Nanobody replacements against a Roseivirga dienelactone hydrolase domain-containing protein

The target was a dienelactone hydrolase domain-containing protein from an unclassified Roseivirga.

Target sequence: MSESTNVEYLVSLPKGYQTDGNGSAMILFLHGGDGSNTKHHPKKYAAEAGIEMDFMVVAPKCASGCNWSSFNFDALLTEVTDQFNVDKERIYVTGYSYGGYGTWSAISRHPQWFAAAVPIAGGGNTDVVCNAKNVAVWAFHGDKDSVTSYTQSKRLIEKLQTCEAKAKLETFEGADHWIWPAIYKDQRLYDWLSKQTNTQSH

Starting nanobody, numbered sequentially along the chain: QVQLAESGGGLVQPGGSLRLSCSASGGTSGVLIYGWYRQAPGKQRELVASINTWGGGYTNYADSVKGRFTISRDNVEKRVYLEMNNLKPEDTAVYYCNALRGLEDYWGQGTQVTVSS

Predicted starting complex, target first:
């Protein structure tokens, strides 16, 4: 029995969700060190910007003593895809700050689950990131980030490019750490995600 | 810390045009979105148009103003504009300039636009 099977998480269903029809695209959302899976939720920011996103969003809470780098994503995703009508070819992961580190960890440890990833102001381990070479990555980082060095994202993306991954880094010139509201408020993010499919699961 | 000042509001006939200007100062480096919002009497403040400063820029418009309003930005002069054409009585509101930097929204004091015959 996995010690992480009782993880608290929120599920937000898209307007057109169908129990017995076509499966929904899904975003796995990983919060930052503030411990809140609601404060910076992508659906909140999308609504503020007038964007109606067509994604199921699953937002686990990484409570006290929790570590995204050892989080049992496989158990969570198995449970969610068993309980909800999810299109397994269109599972995405995103997170900010500590959740940005979580995003890199999730795709490095469990690349087969994800069509795409959006790590924001995060970091990770370049020694293992090529495991995610088949995951489309759009990373975001401010070049004046005083909390998480910009070079964290730069090194990871450069490493992914050496293993023939489709990965890109969006640099926010002059920006510090707190860039995720502007990203989740931008239709281009959701348009990009909707074009990504997981070719490995076919 | 970001300071915003609007100008260009006024009284105009239906079908007329106005150009709003917003000057931005005080730590504008790192602003990721500039926007125009409006608030009519008895209504909540609503987004009119926004311009994202990253990824080559991206403009967004409320459905009610598409094709009539244009947002633009002059990074050299640190100004954001809202060109309003074919104005309707429903566009009557106080218009606010907005800037998002980090987790904080910054607001100007607003400029009144009144569309009346």
């Amino acid at each position: 029995m996995s010690e992480s099977t009782n993880v608290e998480y929120l599920v937000s269903l898209p307007k057109g969700y169908q129990t017995d029809g076509n499966g929904s695209a899904m975003i796995l959302f990983l919060h930052g060190g503030d411990g809140s899976n609601t404060k910076h939720h992508p659906k909140k920011y999308a609504a503020e910007a007038g964007i109606e996103m067509d994604f199921m969003v699953v937002a686990p809470k990484c409570a006290s003593g929790c570590n995204w780098s050892s989080f049992n994503f496989d158990a969570l995703l198995t449970e969610v895809t068993d309980q909800f009508n999810v299109d397994k070819e269109r599972i995405y992961v995103t997170g900010y700050s500590y959740g940005g580190y979580g995003t890199w960890s999730a795709i490095s440890r469990h690349p087969q689950w994800f069509a795409a990833a959006v790590p924001i102001a995060g970091g990770g381990n370049t020694d293992v990131v090529c495991n995610a070479k088949n995951v489309a990555v759009w990373a975001f980082h401010g070049d004046k980030d005083s909390v998480t060095s910009y070079t964290q994202s730069k090194r990871l993306i450069e490493k992914l490019q050496t293993c023939e991954a489709k990965a890109k880094l969006e640099t926010f010139e002059g920006a510090d750490h707190w860039i995720w509201p502007a990203i989740y408020k931008d239709q281009r993010l959701y348009d990009w995600l909707s074009k990504q499919t997981n070719t490995q699961s076919h | 810390q970001v300071q915003l000042a609007e100008s260009g509001g006024g009284l105009v006939q239906p079908g007329g045009s106005l150009r709003l200007s917003c000057s931005a100062s005080g730590g504008t480096s790192g602003v990721l979105i500039y926007g125009w919002y409006r608030q009519a009497p008895g209504k909540q403040r609503e987004l009119v148009a926004s311009i994202n400063t990253w990824g080559g820029g991206y403009t967004n418009y409320a459905d009610s103003v598409k094709g009539r309003f244009t947002i633009s930005r002059d990074n050299v002069e640190k100004r954001v504009y809202l060109e309003m054409n074919n104005l309707k009585p429903e566009d009557t509101a106080v218009y606010y300039c907005n800037a998002l930097r980090g987790l904080e929204d910054y607001w100007g004091q607003g400029t009144q636009v009144t569309v009346s015959s």

All structures and outcomes here come from computation, and none reflects a measured affinity.

1. The first design carried Y58Q in the binder's CDR2, where Tyr58 lay against Gln187 and Arg188 of the target. With this replacement, contact with the target was predicted to weaken, and the starting design was kept. Gln58 still reached Arg188 but touched the target's Asp186 in place of Gln187. A tyrosine ring offers a broad, rigid face for long polar side chains to lie along, and a narrow, flexible glutamine probably supported them less well.

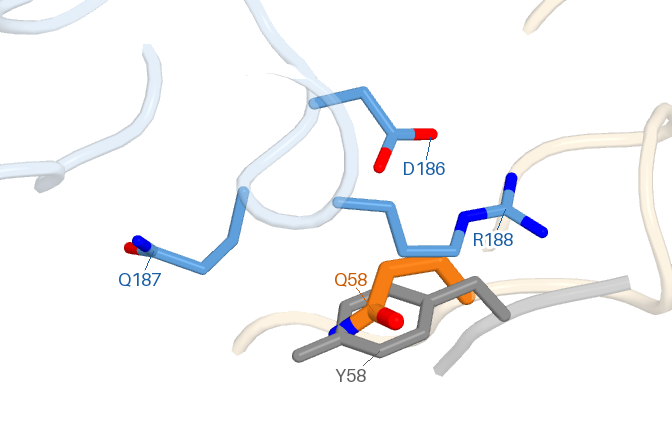
Close-up of Y58Q with target residues Asp186, Gln187 and Arg188, showing the old side chain in gray, the new one in orange and the target's residues in blue. Only one of the repeated predictions is pictured each time, with dashes for its possible hydrogen bonds; the text follows the consensus of the predictions, so the two can differ.

2. L100I altered the binder's CDR3, where Leu100 rested on the target's Ala182. The change sharply decreased the predicted affinity and was not kept. Ile100 could not be placed with any confidence, so there were no reliable new contacts to interpret. Leucine and isoleucine have the same size and similar hydrophobicity, which suggested that the shape of the side chain mattered here.

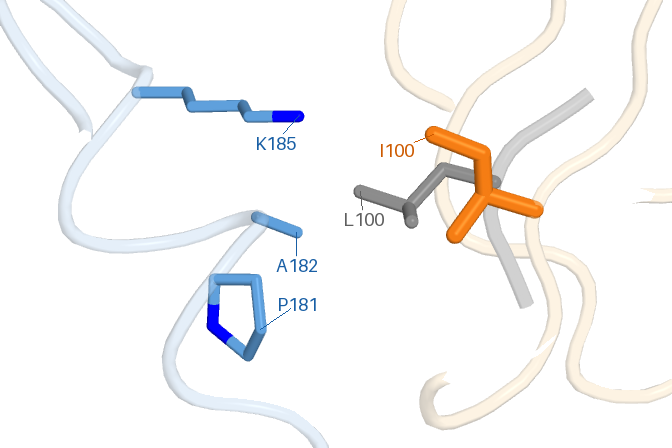
Close-up of L100I with target residues Pro181, Ala182 and Lys185.

3. G57D put an acidic side chain into CDR2, at a glycine that only grazed the target's Arg188. Swapped into the starting design, it boosted predicted binding, and this became the best design so far. Asp57 itself made no lasting contact with the target, although the binder's framework residue Leu47 now met the target's Ala49. The aspartate may have restricted the flexibility of a glycine-rich loop, or benefited from the positive charge of Arg188 at a distance. The contacts did not establish either explanation.

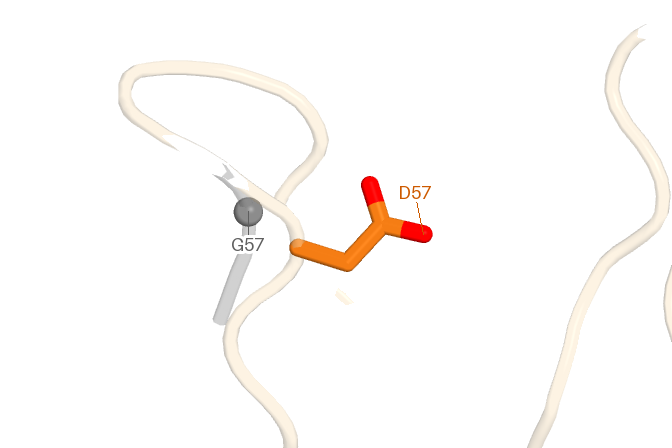
Close-up of G57D, with no target residue near enough to be drawn.

4. On the G57D background, G56A added a methyl group to the neighboring CDR2 glycine, which had no persistent contact with the target. In the modelled complex, this variant bound about as favorably as the best design so far, and Gly56 was retained. The backbone of Ala56 formed a hydrogen bond to the target's Arg188, while the one from the binder's Gly55 disappeared. The loop seemed to have traded one backbone interaction for another, with little net effect.

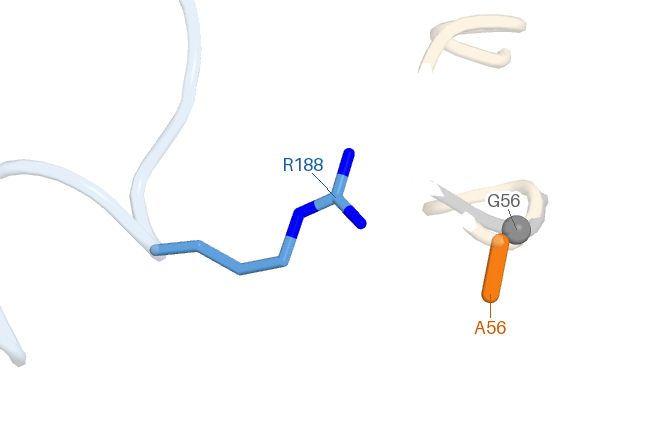
Close-up of G56A with target residue Arg188.

5. W54Y exchanged one aromatic residue for another in CDR2. The binder's Trp54 sat among the target's Trp138, Phe140, Glu170, Phe172, Asp186 and Arg188, and its backbone was hydrogen-bonded to Arg188. In the variant, the predicted association was far weaker than in the best design so far, so the tryptophan stayed. Tyr54 kept the backbone bond and made hydrogen bonds to the target's Asp186 and the backbone of Ala182, but its close packing was reduced to Phe172. The smaller ring probably left much of this partly aromatic pocket unfilled, and the polar interactions did not make up for it.

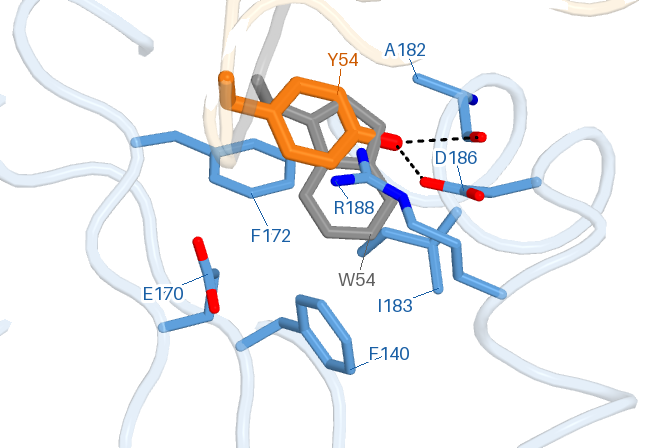
Close-up of W54Y with target residues Phe140, Glu170, Phe172, Ala182, Ile183, Asp186 and Arg188.

6. I33G removed the side chain of the binder's Ile33, a CDR1 residue in contact with Ala182 and Lys185 of the target. The variant's affinity was estimated to be much lower than that of the best design so far, and it was set aside. Gly33 had no stable contact with the target. Isoleucine presumably covered the alanine methyl group and the aliphatic stem of the lysine, which glycine could not do, and the extra backbone freedom may have added to the cost.

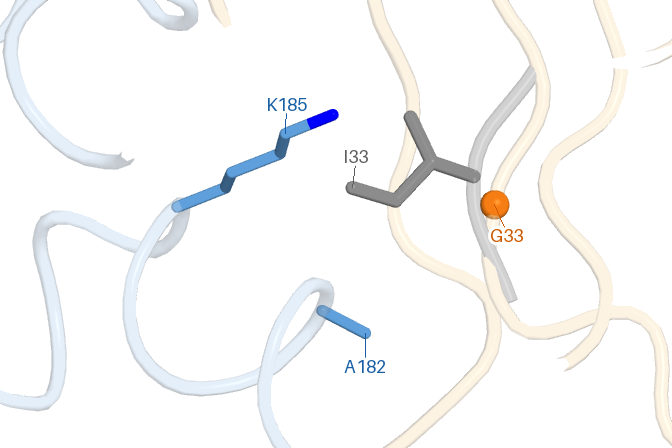
Close-up of I33G with target residues Ala182 and Lys185.

7. L100I was next tried in the design carrying G57D, where the binder's Leu100 touched both Pro181 and Ala182 of the target. Contact with the target was predicted to weaken greatly, and the replacement was dropped. Ile100 merely brushed the target's Lys185. Elsewhere, the binder's Ile33, Leu47 and Leu103 lost their contacts with the target's Lys185, Ala49 and Trp180, respectively. Losses so widely spread suggested that a poor fit at position 100 changed how the whole nanobody sat.

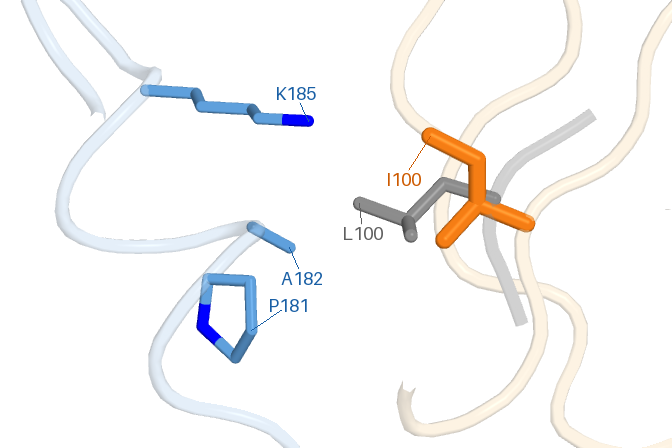
Close-up of L100I in the G57D background with target residues Pro181, Ala182 and Lys185.

8. W54V placed a small, branched side chain where the binder's Trp54 spanned the target pocket from Trp138 and Phe140 to Asp186 and Arg188. The change caused a large decrease in predicted affinity and was not carried forward. Val54 retained only the contact with Phe172 and the backbone hydrogen bond to Arg188. The binder's Asn52 gained a hydrogen bond to the backbone of the target's Ala182, but Gly55 lost its bond to Arg188, and Leu100 came away from Pro181 and Ala182. Like tyrosine, valine was apparently too small for the pocket, and the disturbance extended to CDR3.

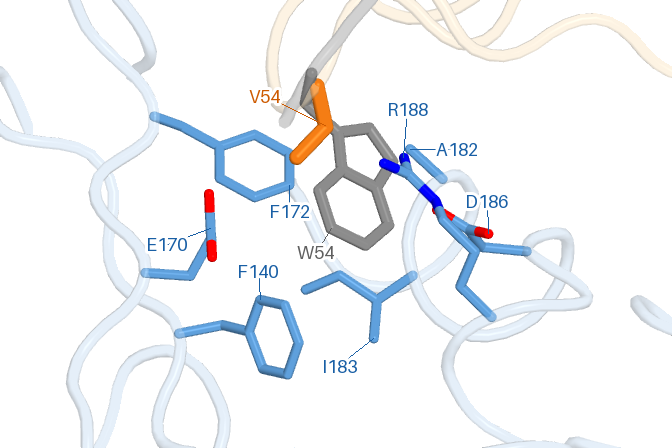
Close-up of W54V with target residues Phe140, Glu170, Phe172, Ala182, Ile183, Asp186 and Arg188.

9. L100V shortened the CDR3 side chain that lay over the target's Pro181 and Ala182. Introduced into the best design so far, it severely impaired predicted binding, and Leu100 remained. Val100 made no consistent contact with the target, and the binder's Ile33, Leu47 and Leu103 lost the same contacts as with isoleucine. Valine and isoleucine both branch next to the backbone, whereas leucine branches one carbon farther out, so neither was likely to put its methyl groups where leucine did.

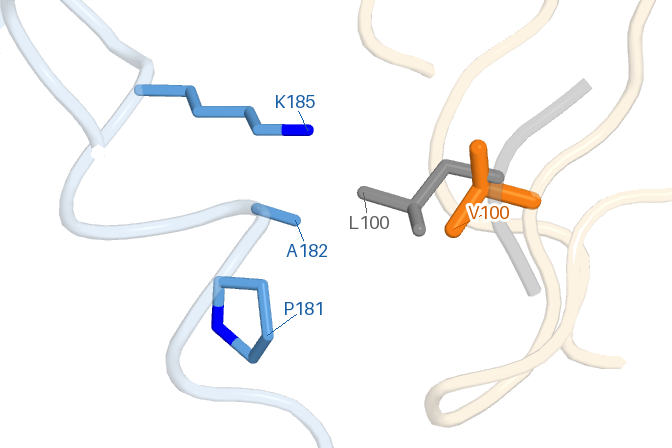
Close-up of L100V with target residues Pro181, Ala182 and Lys185.

10. Y58W enlarged the binder's ring beside the target's Gln187 and Arg188. In the computed complex, the variant bound less favorably than the best design so far and was not kept. Trp58 touched the same target residues as tyrosine. The backbone of the binder's Gly55 gained a hydrogen bond to the target's Glu170, while Leu47 lost contact with Ala49. The local contacts did not explain the decline, though the bulkier indole may have nudged the binder into a less suitable position.

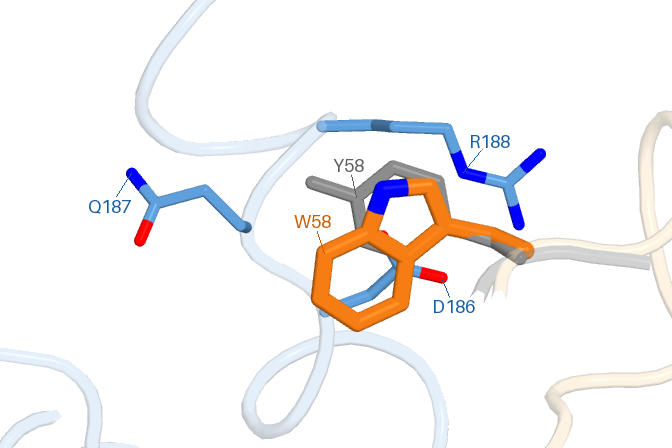
Close-up of Y58W with target residues Asp186, Gln187 and Arg188.

11. Y58Q was then applied with G57D alongside it, again replacing the tyrosine that lay against the target's Gln187 and Arg188. The predicted association was weaker than in the best design so far, which stayed unchanged. Gln58 touched only Arg188, and the binder's Leu100 lost contact with the target's Ala182. Glutamine had failed to hold Gln187 in either background, consistent with a need for the tyrosine's flat surface.

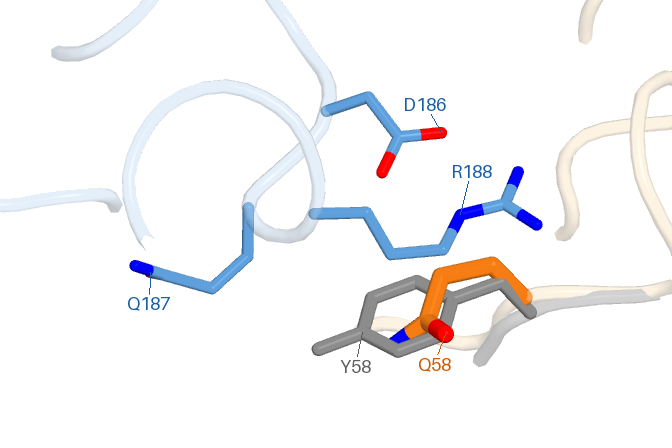
Close-up of Y58Q in the G57D background with target residues Asp186, Gln187 and Arg188.

12. L100F brought an aromatic ring to the CDR3 position where leucine met the target's Pro181 and Ala182. This variant's affinity was estimated to be far below that of the best design so far, and it was discarded. Phe100 reached Pro181 but not Ala182, and the contacts of the binder's Ile33 with Lys185, Leu47 with Ala49 and Leu103 with Trp180 were again lost. Phenylalanine does not branch next to the backbone, so branching could not be the whole story. With smaller, equal-sized and larger hydrophobic residues all faring poorly, the site appeared to favor leucine's particular shape.

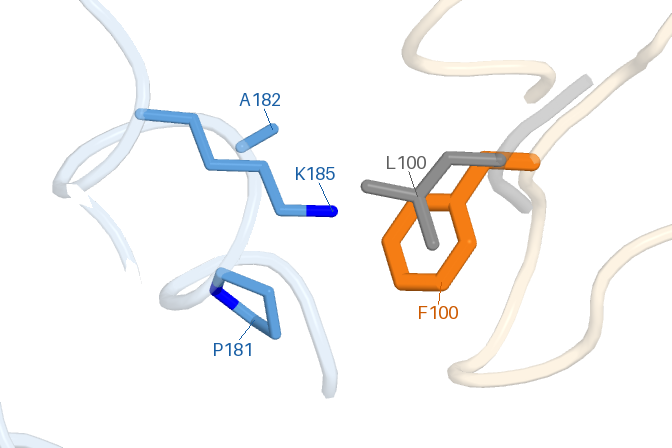
Close-up of L100F with target residues Pro181, Ala182 and Lys185.

13. L32F made the same substitution in CDR1, where the binder's Leu32 touched Phe172, Ile179 and Ala182 of the target. Contact with the target was predicted to strengthen, and L32F/G57D became the best design so far. Phe32 kept the contact with Phe172 and reached the target's Ala175, giving up Ile179 and Ala182. The gain plausibly came from a better match between the ring and the surface formed by Phe172 and the adjoining loop. It did not require touching more target residues.

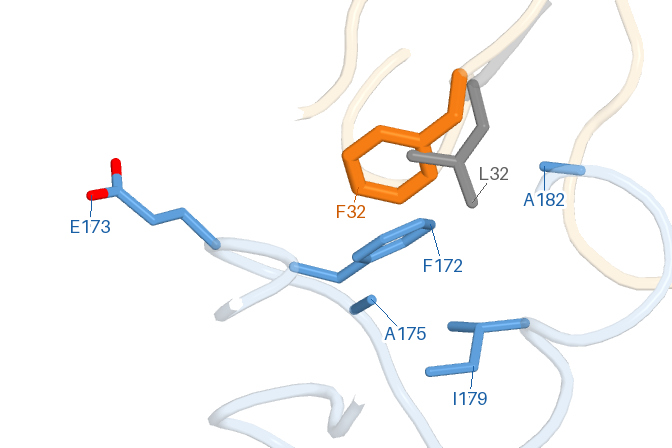
Close-up of L32F with target residues Phe172, Glu173, Ala175, Ile179 and Ala182.

14. In the L32F/G57D design, Y58G removed the binder's ring from beside the target's Gln187 and Arg188. The change greatly decreased the predicted affinity, and Tyr58 was retained. Gly58 made only glancing contact with Arg188, and the binder's Leu100 shifted from the target's Ala182 to Lys185. The penalty was larger than with glutamine or tryptophan, probably because those residues still offered Arg188 a side chain to lie against.

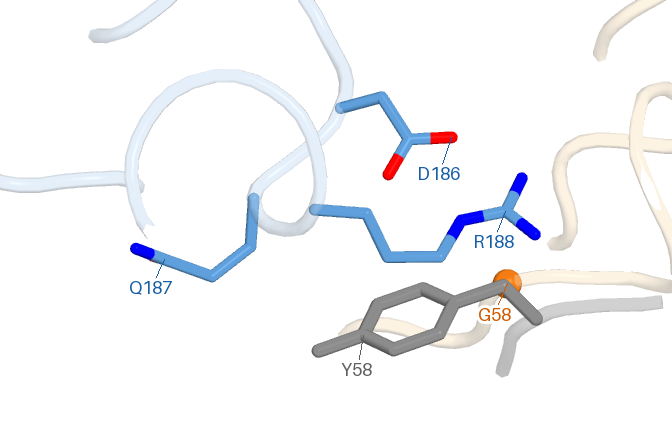
Close-up of Y58G with target residues Asp186, Gln187 and Arg188.

15. W54V was also tried on the L32F/G57D background. Here the binder's Trp54 occupied the same pocket, with hydrogen bonds to the target's Asp186 and the backbone of Ala182 in addition to its own backbone bond to Arg188. The replacement heavily impaired predicted binding and was not kept. Val54 again held only Phe172 and the backbone bond. The binder's Phe32 picked up a contact with Ala182, but both Gly55 and Gly56 lost their backbone hydrogen bonds to Arg188. Tryptophan thus seemed both to fill the pocket and to position the loop that followed it.

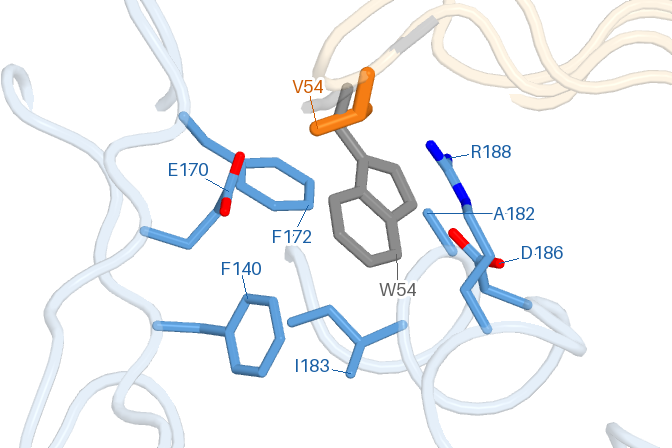
Close-up of W54V in the L32F/G57D background with target residues Phe140, Glu170, Phe172, Ala182, Ile183, Asp186 and Arg188.

16. E104R reversed the charge of the binder's Glu104, a CDR3 residue with no sustained target contact. In the modelled complex, the variant bound more favorably than the best design so far, and the replacement was kept. Arg104 made no sustained contact either, so the contacts did not account for the gain. Longer-range electrostatics or an effect on the conformation of CDR3 were possible explanations.

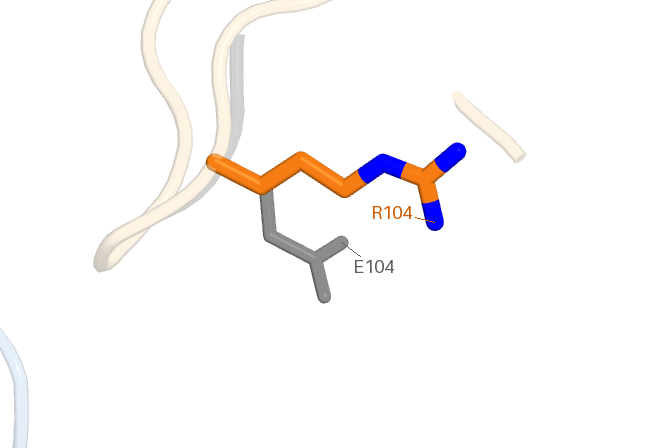
Close-up of E104R, with no target residue near enough to be drawn.

The best design overall was L32F/G57D/E104R. It was predicted to bind far better than the starting nanobody, and its interface was modelled with confidence.

Final sequence: QVQLAESGGGLVQPGGSLRLSCSASGGTSGVFIYGWYRQAPGKQRELVASINTWGGDYTNYADSVKGRFTISRDNVEKRVYLEMNNLKPEDTAVYYCNALRGLRDYWGQGTQVTVSS

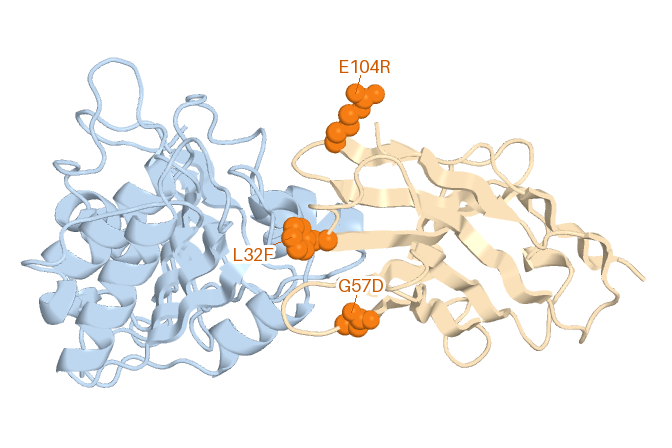
The whole final complex, with the target in pale blue, the binder in pale orange and the side chains that differ from the start as orange spheres.

For this target, the predictions favored a tryptophan at binder position 54, filling the pocket formed by the target's Trp138, Phe140, Glu170, Phe172, Asp186 and Arg188. They favored tyrosine at 58 against Gln187 and Arg188, and phenylalanine at 32 against Phe172 and Ala175. The target's helical stretch around Ala182 suited aliphatic partners, with leucine at 100 over Pro181 and Ala182 and isoleucine at 33 over Ala182 and Lys185, although only glycine was tested as an alternative at 33.

Other binder residues contributed to the final model without being varied. Leu103 lay against the target's His40, Trp178, Trp180 and Pro181, Asn52 hydrogen-bonded to Asp186 and the Lys185 backbone, and the framework's Leu47 and Asn60 engaged Ala49. The backbone at binder positions 55 and 56 hydrogen-bonded to Arg188, and alanine was tolerated at 56. Aspartate at 57 and arginine at 104 were also favored, though neither made steady contact with the target.

The predictions argued against a smaller residue at 54, against removing the side chain at 33 or 58, and against glutamine or tryptophan at 58. They also argued against treating hydrophobic residues as interchangeable at 100, where even leucine's isomer carried a large predicted cost.